# Improving a Minibinder Against Bleomycin Resistance Protein, One Mutation at a Time

The target is a bacterial bleomycin resistance protein.

Target sequence: MTMDKSPALKNINPMIPAGSDMEKAITFYEQQLGFTTIHQEGDPLSMAIVQRDGATIFLLHNNDQQLAEWTTFRVLVDGVEQLYTEFLAKGGQMIHPNGKLETKPWGMKEFAVIDPAGVCITFYEPAN

Starting design, a minibinder: GKKKPFTEEDKKRIFKIIKYYFKLMKKFAPFANLNVTEERILSMSDENIELLYFQMVNNFGLLADDPKMKKLYKEFEEIMAKR

The predicted pose of the binder on its target:
Amino acid sequence: MTMDKSPALKNINPMIPAGSDMEKAITFYEQQLGFTTIHQEGDPLSMAIVQRDGATIFLLHNNDQQLAEWTTFRVLVDGVEQLYTEFLAKGGQMIHPNGKLETKPWGMKEFAVIDPAGVCITFYEPAN
Amino acid sequence: GKKKPFTEEDKKRIFKIIKYYFKLMKKFAPFANLNVTEERILSMSDENIELLYFQMVNNFGLLADDPKMKKLYKEFEEIMAKR
Repeated sequence: MTMDKSPALKNINPMIPAGSDMEKAITFYEQQLGFTTIHQEGDPLSMAIVQRDGATIFLLHNNDQQLAEWTTFRVLVDGVEQLYTEFLAKGGQMIHPNGKLETKPWGMKEFAVIDPAGVCITFYEPAN
Repeated sequence: GKKKPFTEEDKKRIFKIIKYYFKLMKKFAPFANLNVTEERILSMSDENIELLYFQMVNNFGLLADDPKMKKLYKEFEEIMAKR
């Protein structure tokens, strides 16, 4: 061993309620948002892990739709305008009609997606 | 199990925390359905209250400059730690 390294925190990965239909949730993240499923747990499925680039999300089976509608998180993107165009090319139905791509007063260019369980995801990038 | 149930008093405190949290979060997630009642929190399972806590913690960085929210995060953390 040539050197010891101090520990480093790398990422935080959200764990979100994905609704009662895990296959529907997985299909959405794969086909509409371009994620890949890297792990599944349970029969019937109780959890799945989906990943795209540096973004990893834990999808948890959960019957509480209101809890999902209360759940929101932000994903930092390199190329948020290109991602928005990609989602539009897939039909754009996941994009909230009032959450289209725009630059916010706090300097972030962002748009909002609603997943099948009602979770709100904001994809954002500094407007620089 | 190992964890004590949330008391009714805990859930009433949690409701007030979540109501203020949602008030602030509407700026950053205006399209999320961020409406809450005390009755809803009282009826939630302990497991789902824990999930709600973790969702709130995930967004702490957005709200960290608000002094009241900083206090309320600590209050919720204390409720969680007593379990």

Every structure and every binding outcome described here was computed; none was measured in a laboratory.

## 1. L62P

The first mutant carried L62P, in helix 3 of the binder. The likely effect of L62P was that predicted binding got weaker, by a clear margin, so the starting design remained the working design. Leu62 had packed against the target's Arg74, and Pro62 made no steady contact with the target at all. A plausible reason is that proline is smaller than leucine and fits poorly within a helix, so the mutation may have cost both contact and local shape.

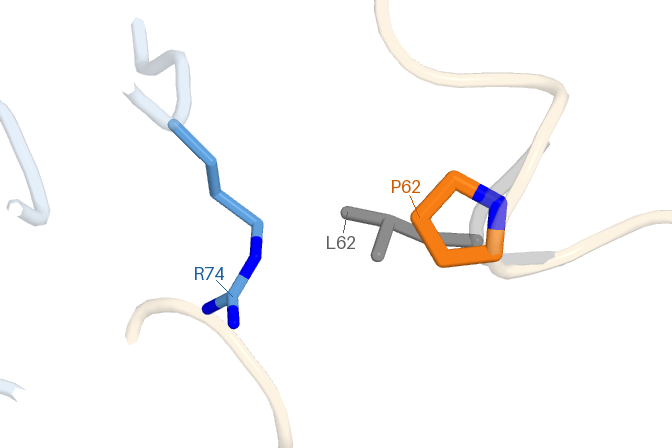
Close-up of L62P, with the old side chain in gray, the new one in orange and the target's Arg74 in blue. Throughout, dashed lines are the polar contacts of just the one model drawn; the description keeps to bonds found in a majority of the models.

## 2. Q55N

This mutant carried Q55N, also in helix 3 of the binder. The model suggested that Q55N left affinity for the target higher than before, a clear predicted gain, and the mutation was carried forward. The side chain of Gln55 had hydrogen-bonded to the backbone of the target's Met15 while resting against Thr71. Asn55 kept the Thr71 contact but hydrogen-bonded to the backbone of Thr72 instead. Asparagine has the same amide group on a shorter side chain, which probably explains the change of partner; why the new partner should be better is not evident from the contacts.

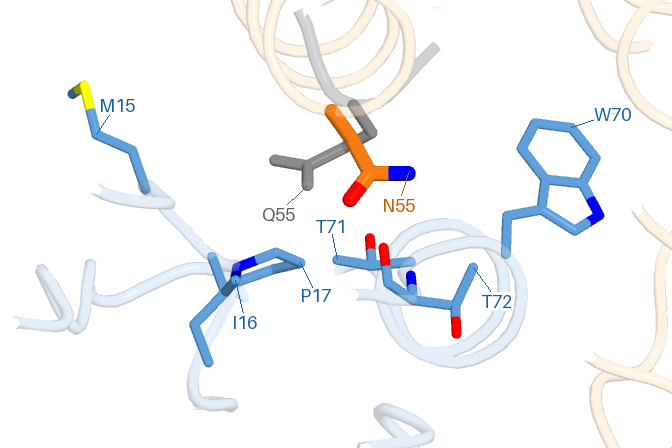
Close-up of Q55N, showing the old and new side chains near the target's Met15, Thr71 and Thr72.

## 3. L51E

The next mutation was L51E, in the middle of the binder's helix 3. Scoring L51E suggested much poorer binding to the target, and the working design stayed as it was, with Asn55. Leu51 had packed against two target leucines, Leu60 and Leu67. Glu51 kept Leu67, lost Leu60 and gained a hydrogen bond to the target's Asn62. The likely problem is polarity: a charged side chain is a poor match for a greasy patch, and one new hydrogen bond did not appear to make up for that.

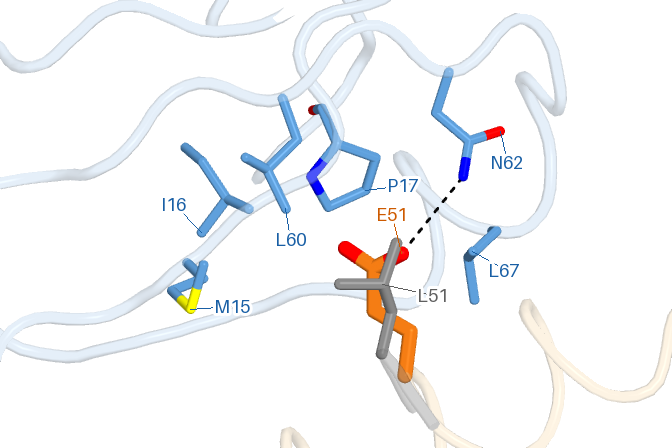
Close-up of L51E, with the target's Leu60, Asn62 and Leu67 among the residues drawn.

## 4. L51Y

This mutant placed a tyrosine at the same helix 3 position, L51Y. With L51Y in place, the target was predicted to be engaged far worse than by the working design, which therefore kept Leu51. The leucine's contacts with the target's Leu60 and Leu67 were the ones at stake, but the model could not settle on a trustworthy arrangement for the mutant, so there are no new contacts to interpret. Tyrosine is bulkier than leucine and carries a polar hydroxyl, and either feature might be unwelcome between those leucines.

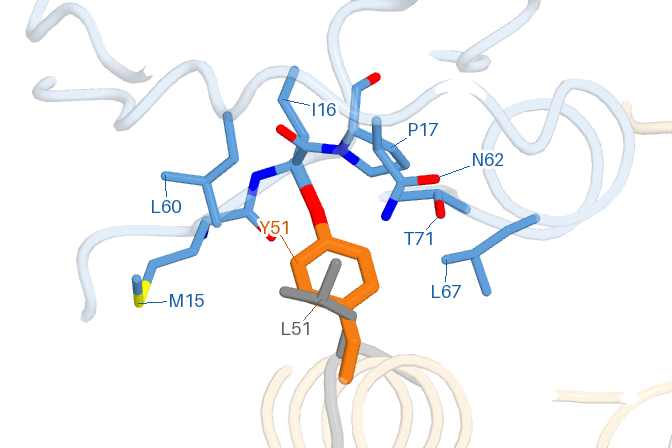
Close-up of L51Y, with the target's Leu60, Asn62, Leu67 and Thr71 among the residues drawn.

## 5. L34P

The mutation here was L34P, in the loop between the binder's first two helices. Predicted binding to the target after L34P was sharply reduced, tentatively, and Leu34 was retained. Both the old leucine and the new proline packed against the target's Trp70, so the listed contact does not account for so large a drop. Proline restricts the backbone, and it may have disturbed the shape of the loop, but that is an inference.

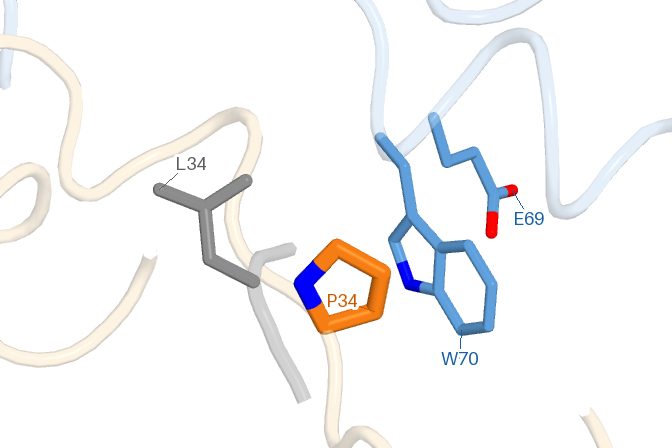
Close-up of L34P, with the old binder laid onto the new pose and the target's Glu69 and Trp70 drawn.

## 6. R40Q

This mutant carried R40Q, in the binder's short helix 2. The likely effect of R40Q was that predicted binding got neither stronger nor weaker, and the working design kept Arg40. The arginine had formed a salt bridge with the target's Asp64, hydrogen-bonded to Gln66, and packed on Gln66 and Trp70. Gln40 gave up the salt bridge but kept the hydrogen bond to Gln66 and the packing on Trp70. Elsewhere, the binder's Phe28 gained a backbone hydrogen bond to the target's Arg74, while Phe31 lost its contact with Ala112. The polar contact that survived may have helped to offset the lost charge pairing.

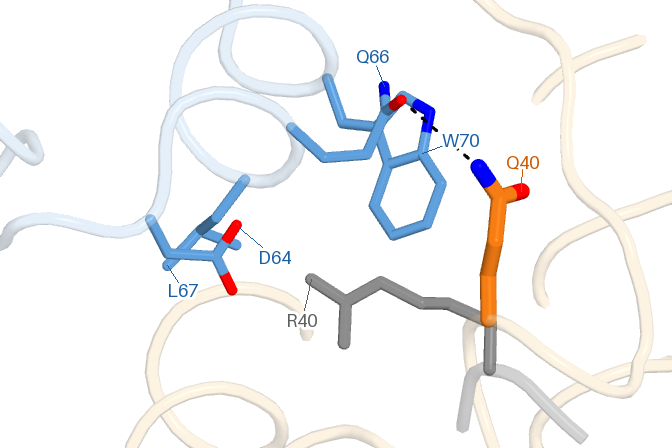
Close-up of R40Q, with the target's Asp64, Gln66, Leu67 and Trp70 drawn.

## 7. R40L

At the same helix 2 position, the next mutation was R40L. The model suggested that R40L left affinity for the target far lower than before, so Arg40 stayed in the working design. Leu40 still packed on the target's Trp70, but the links to Asp64 and Gln66 were gone. Phe31 of the binder again lost Ala112, as it had with R40Q, so that loss alone is unlikely to explain the fall. The better inference is that leucine, being nonpolar, had nothing to offer the polar and acidic residues beside Trp70.

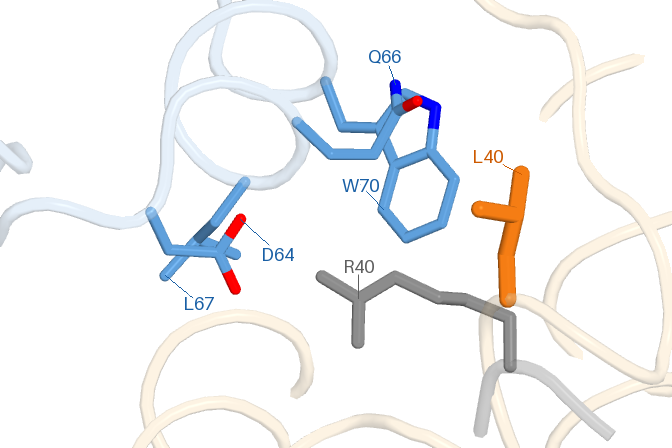
Close-up of R40L, with the target's Asp64, Gln66, Leu67 and Trp70 drawn.

## 8. R40K

The third mutation at this position was R40K. Scoring R40K suggested better binding to the target, a clear predicted gain, and Lys40 joined Asn55 in the working design. Lys40 kept the salt bridge with the target's Asp64 and the packing on Gln66 and Trp70, though not the arginine's hydrogen bond to Gln66. Nearby, the backbone of the binder's Asn35 gained a hydrogen bond to Gln66, while Asn48 lost one to Asp64. Lysine's positive charge suits the acidic Asp64, but arginine has that charge too, so the contacts do not clearly show where the advantage came from.

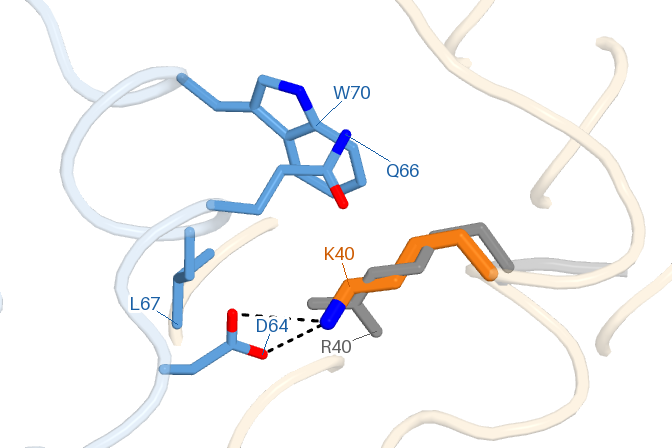
Close-up of R40K, with the target's Asp64, Gln66, Leu67 and Trp70 drawn.

## 9. F28Y

This mutant carried F28Y, near the end of the binder's helix 1. With F28Y in place, the target was predicted to be engaged about as well as by the working design, which kept Phe28. In this comparison the phenylalanine only grazed the target's Arg74 and Thr122, whereas Tyr28 packed on Trp106. Tyrosine retains the aromatic ring, which may be why the exchange was tolerated, although the added contact brought no predicted benefit.

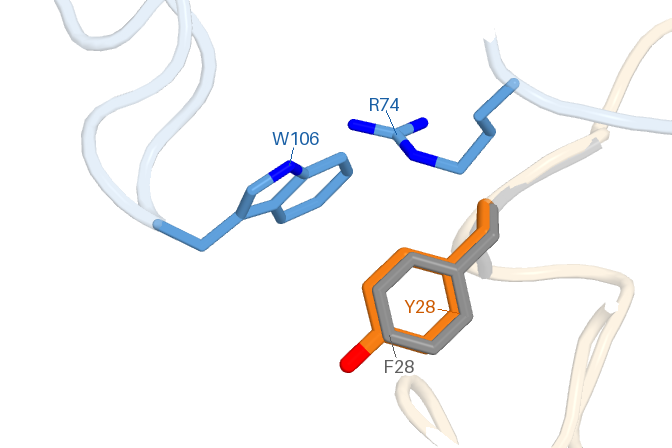
Close-up of F28Y, with the target's Arg74 and Trp106 drawn.

## 10. L62Q

The mutation returned to helix 3 of the binder with L62Q. Predicted binding to the target after L62Q was reduced, tentatively but clearly, and Leu62 was kept. Gln62 still packed against the target's Arg74, just as the leucine had, so contact alone does not explain the result. Glutamine is close to leucine in size but polar, which suggests that the position favors a nonpolar side chain.

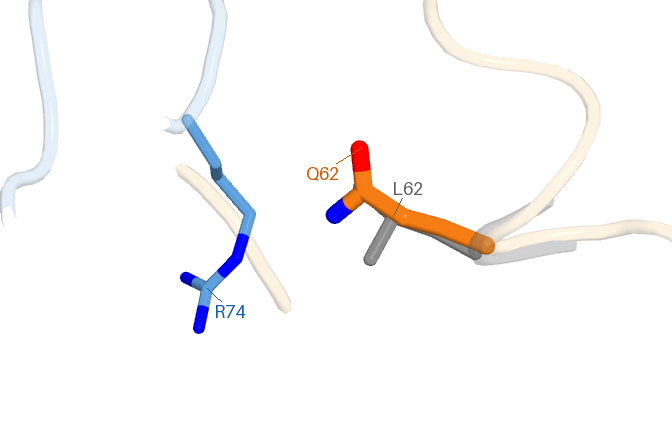
Close-up of L62Q, with the target's Arg74 drawn.

## 11. L52M

This mutant carried L52M, in the binder's helix 3. The likely effect of L52M was that predicted binding got neither stronger nor weaker, and the working design kept Leu52. Both side chains packed on the same two target residues, Leu67 and Trp70. Methionine and leucine are both nonpolar and similar in bulk, so an even result is unsurprising.

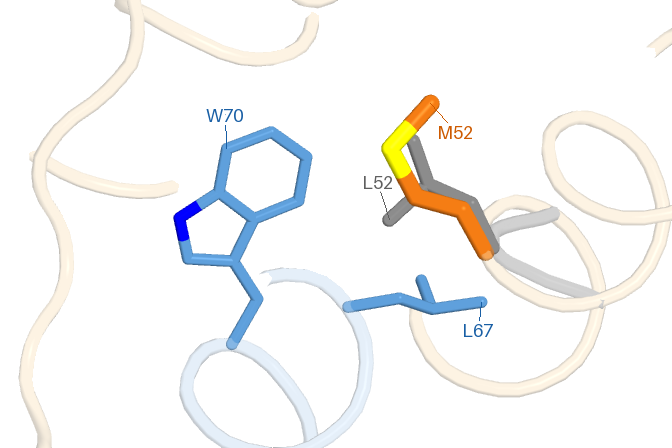
Close-up of L52M, with the target's Leu67 and Trp70 drawn.

## 12. N58S

The next mutation was N58S, further along the binder's helix 3. The model suggested that N58S left affinity for the target about where it was, and Asn58 was retained. The asparagine had made only marginal contact with the target's Ile12 and Pro14, and Ser58 made none that lasted. With so little contact to begin with, there was probably little to lose.

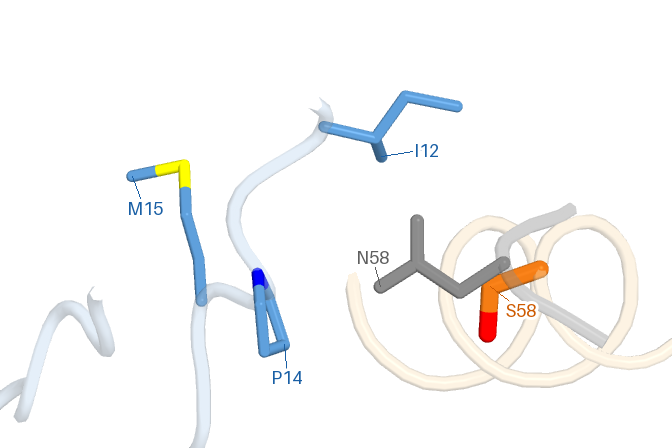
Close-up of N58S, with the target's Ile12, Pro14 and Met15 drawn.

## 13. A29L

This mutant carried A29L, in the loop just after the binder's helix 1. Scoring A29L suggested better binding to the target, again a clear predicted gain, and Leu29 was added to Asn55 and Lys40 in the working design. Alanine and leucine both packed on the target's Thr72. Leucine is larger and more greasy, so it probably covered more of the surface there.

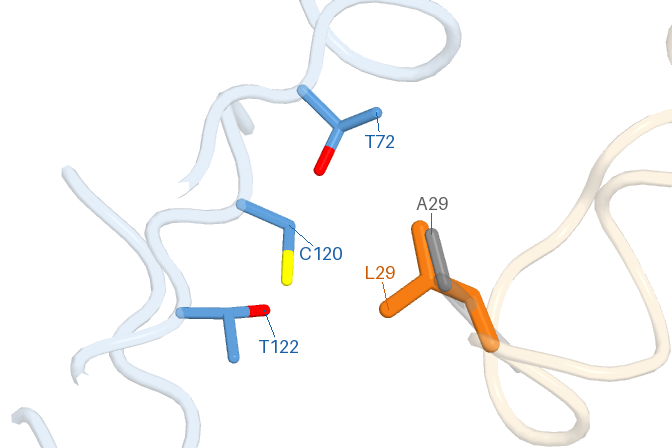
Close-up of A29L, with the target's Thr72, Cys120 and Thr122 drawn.

## 14. L29R

The same loop position was then changed by L29R. With L29R in place, the target was predicted to be engaged worse than by the working design, by a clear margin, so Leu29 stayed. On paper the arginine had more contacts: it kept the packing on the target's Thr72, hydrogen-bonded to that residue, and also reached Cys120. A likely reason for the loss is that a charged side chain gives up more than a nonpolar one when it is buried against the target.

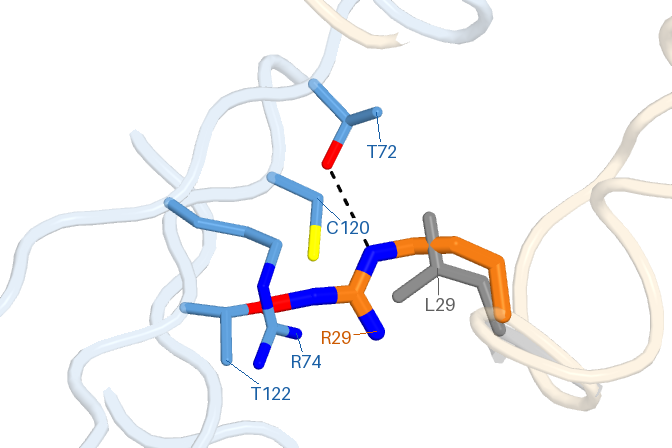
Close-up of L29R, with the target's Thr72, Arg74, Cys120 and Thr122 drawn.

## 15. F28Y

F28Y was tried in helix 1 once more, this time on a working design that held Leu29, Lys40 and Asn55. Predicted binding to the target after F28Y was unchanged, tentatively, and Phe28 was kept. Here both the phenylalanine and the tyrosine packed on the target's Trp106. The shared aromatic ring offers a simple explanation, and the extra hydroxyl seemed neither to help nor to hurt.

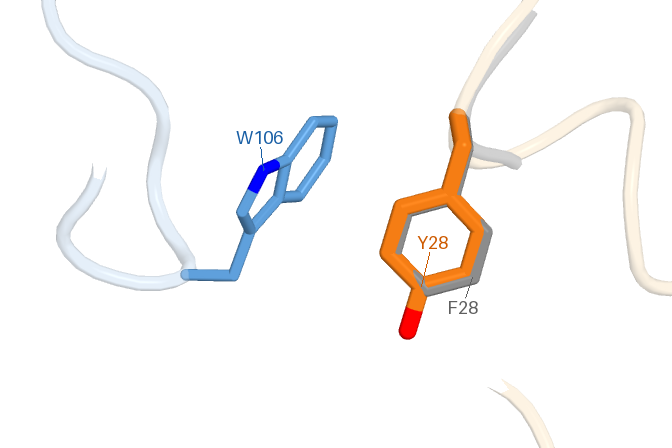
Close-up of F28Y in the later working design, with the target's Trp106 drawn.

## 16. N48R

This mutant carried N48R, in the binder's helix 3. The likely effect of N48R was that predicted binding got much weaker, and Asn48 was retained. The asparagine had hydrogen-bonded to the target's Asn62 and packed on Leu67. No reliable placement emerged for the mutant, so its contacts cannot be read. Arginine's greater length and its charge could each be a poor fit in the space that asparagine occupied, even with the acidic Asp64 nearby.

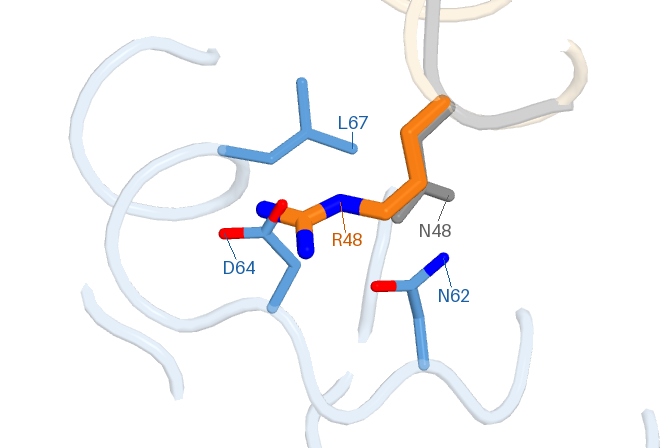
Close-up of N48R, with the variant laid onto the earlier design's pose and the target's Asn62, Asp64 and Leu67 drawn.

## 17. L34M

The mutation here was L34M, in the loop between helices 1 and 2 of the binder. The model suggested that L34M left affinity for the target about where it was, and Leu34 stayed in place. Leucine had packed on the target's Trp70, while Met34 packed on Thr72 instead. Methionine is also nonpolar and of similar size, which may be why the change of neighbor made no predicted difference.

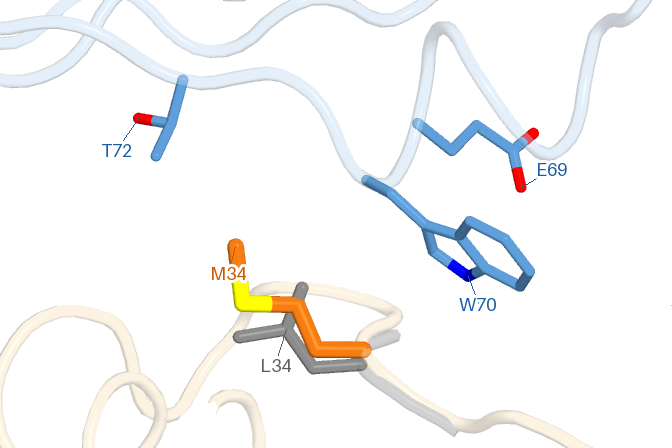
Close-up of L34M, with the target's Glu69, Trp70 and Thr72 drawn.

## The final design

The best design overall was the working design with A29L/R40K/Q55N, and it was predicted to bind far better than the starting design.

Final design: GKKKPFTEEDKKRIFKIIKYYFKLMKKFLPFANLNVTEEKILSMSDENIELLYFNMVNNFGLLADDPKMKKLYKEFEEIMAKR

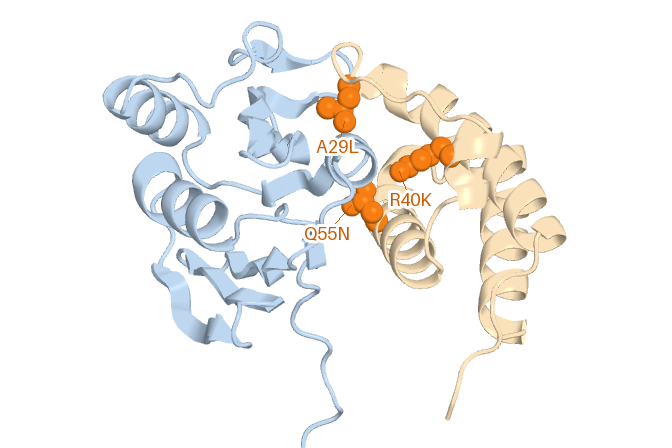
The whole final complex, with the target in pale blue, the binder in pale orange and the side chains that differ from the start as orange spheres.

## What this target wants from a binder

The predictions favor a largely nonpolar binding face with a few well-placed polar groups. The target's Trp70 is the center of it, contacted in the final model by the binder's Phe22, Leu34, Val36, Lys40, Ile41, Met44 and Leu52. Of these, only positions 34, 40 and 52 were tested. Leucine and methionine served equally well at 34 and at 52, while proline at 34 is best avoided.

Position 51 favors leucine against the target's Leu60 and Leu67; glutamate and tyrosine were both predicted to be very costly. Position 62 also favors leucine, beside Arg74, over proline or glutamine. At position 29, leucine was preferred to both alanine and arginine, which points to a nonpolar side chain with some bulk against Thr72. Position 28 accepts either phenylalanine or tyrosine.

Polar side chains matter in particular places. Position 40 needs one that can engage Asp64 or Gln66: lysine was best, arginine and glutamine were about level, and leucine was much worse. Position 55 favors asparagine over glutamine, and position 48 favors asparagine over arginine. Position 58, at the margin, tolerates serine.

The broader lesson is to look beyond the number of contacts. L29R gained contacts and L62Q kept its own, yet both were predicted to bind less well, so the character of a side chain deserves as much attention as its reach.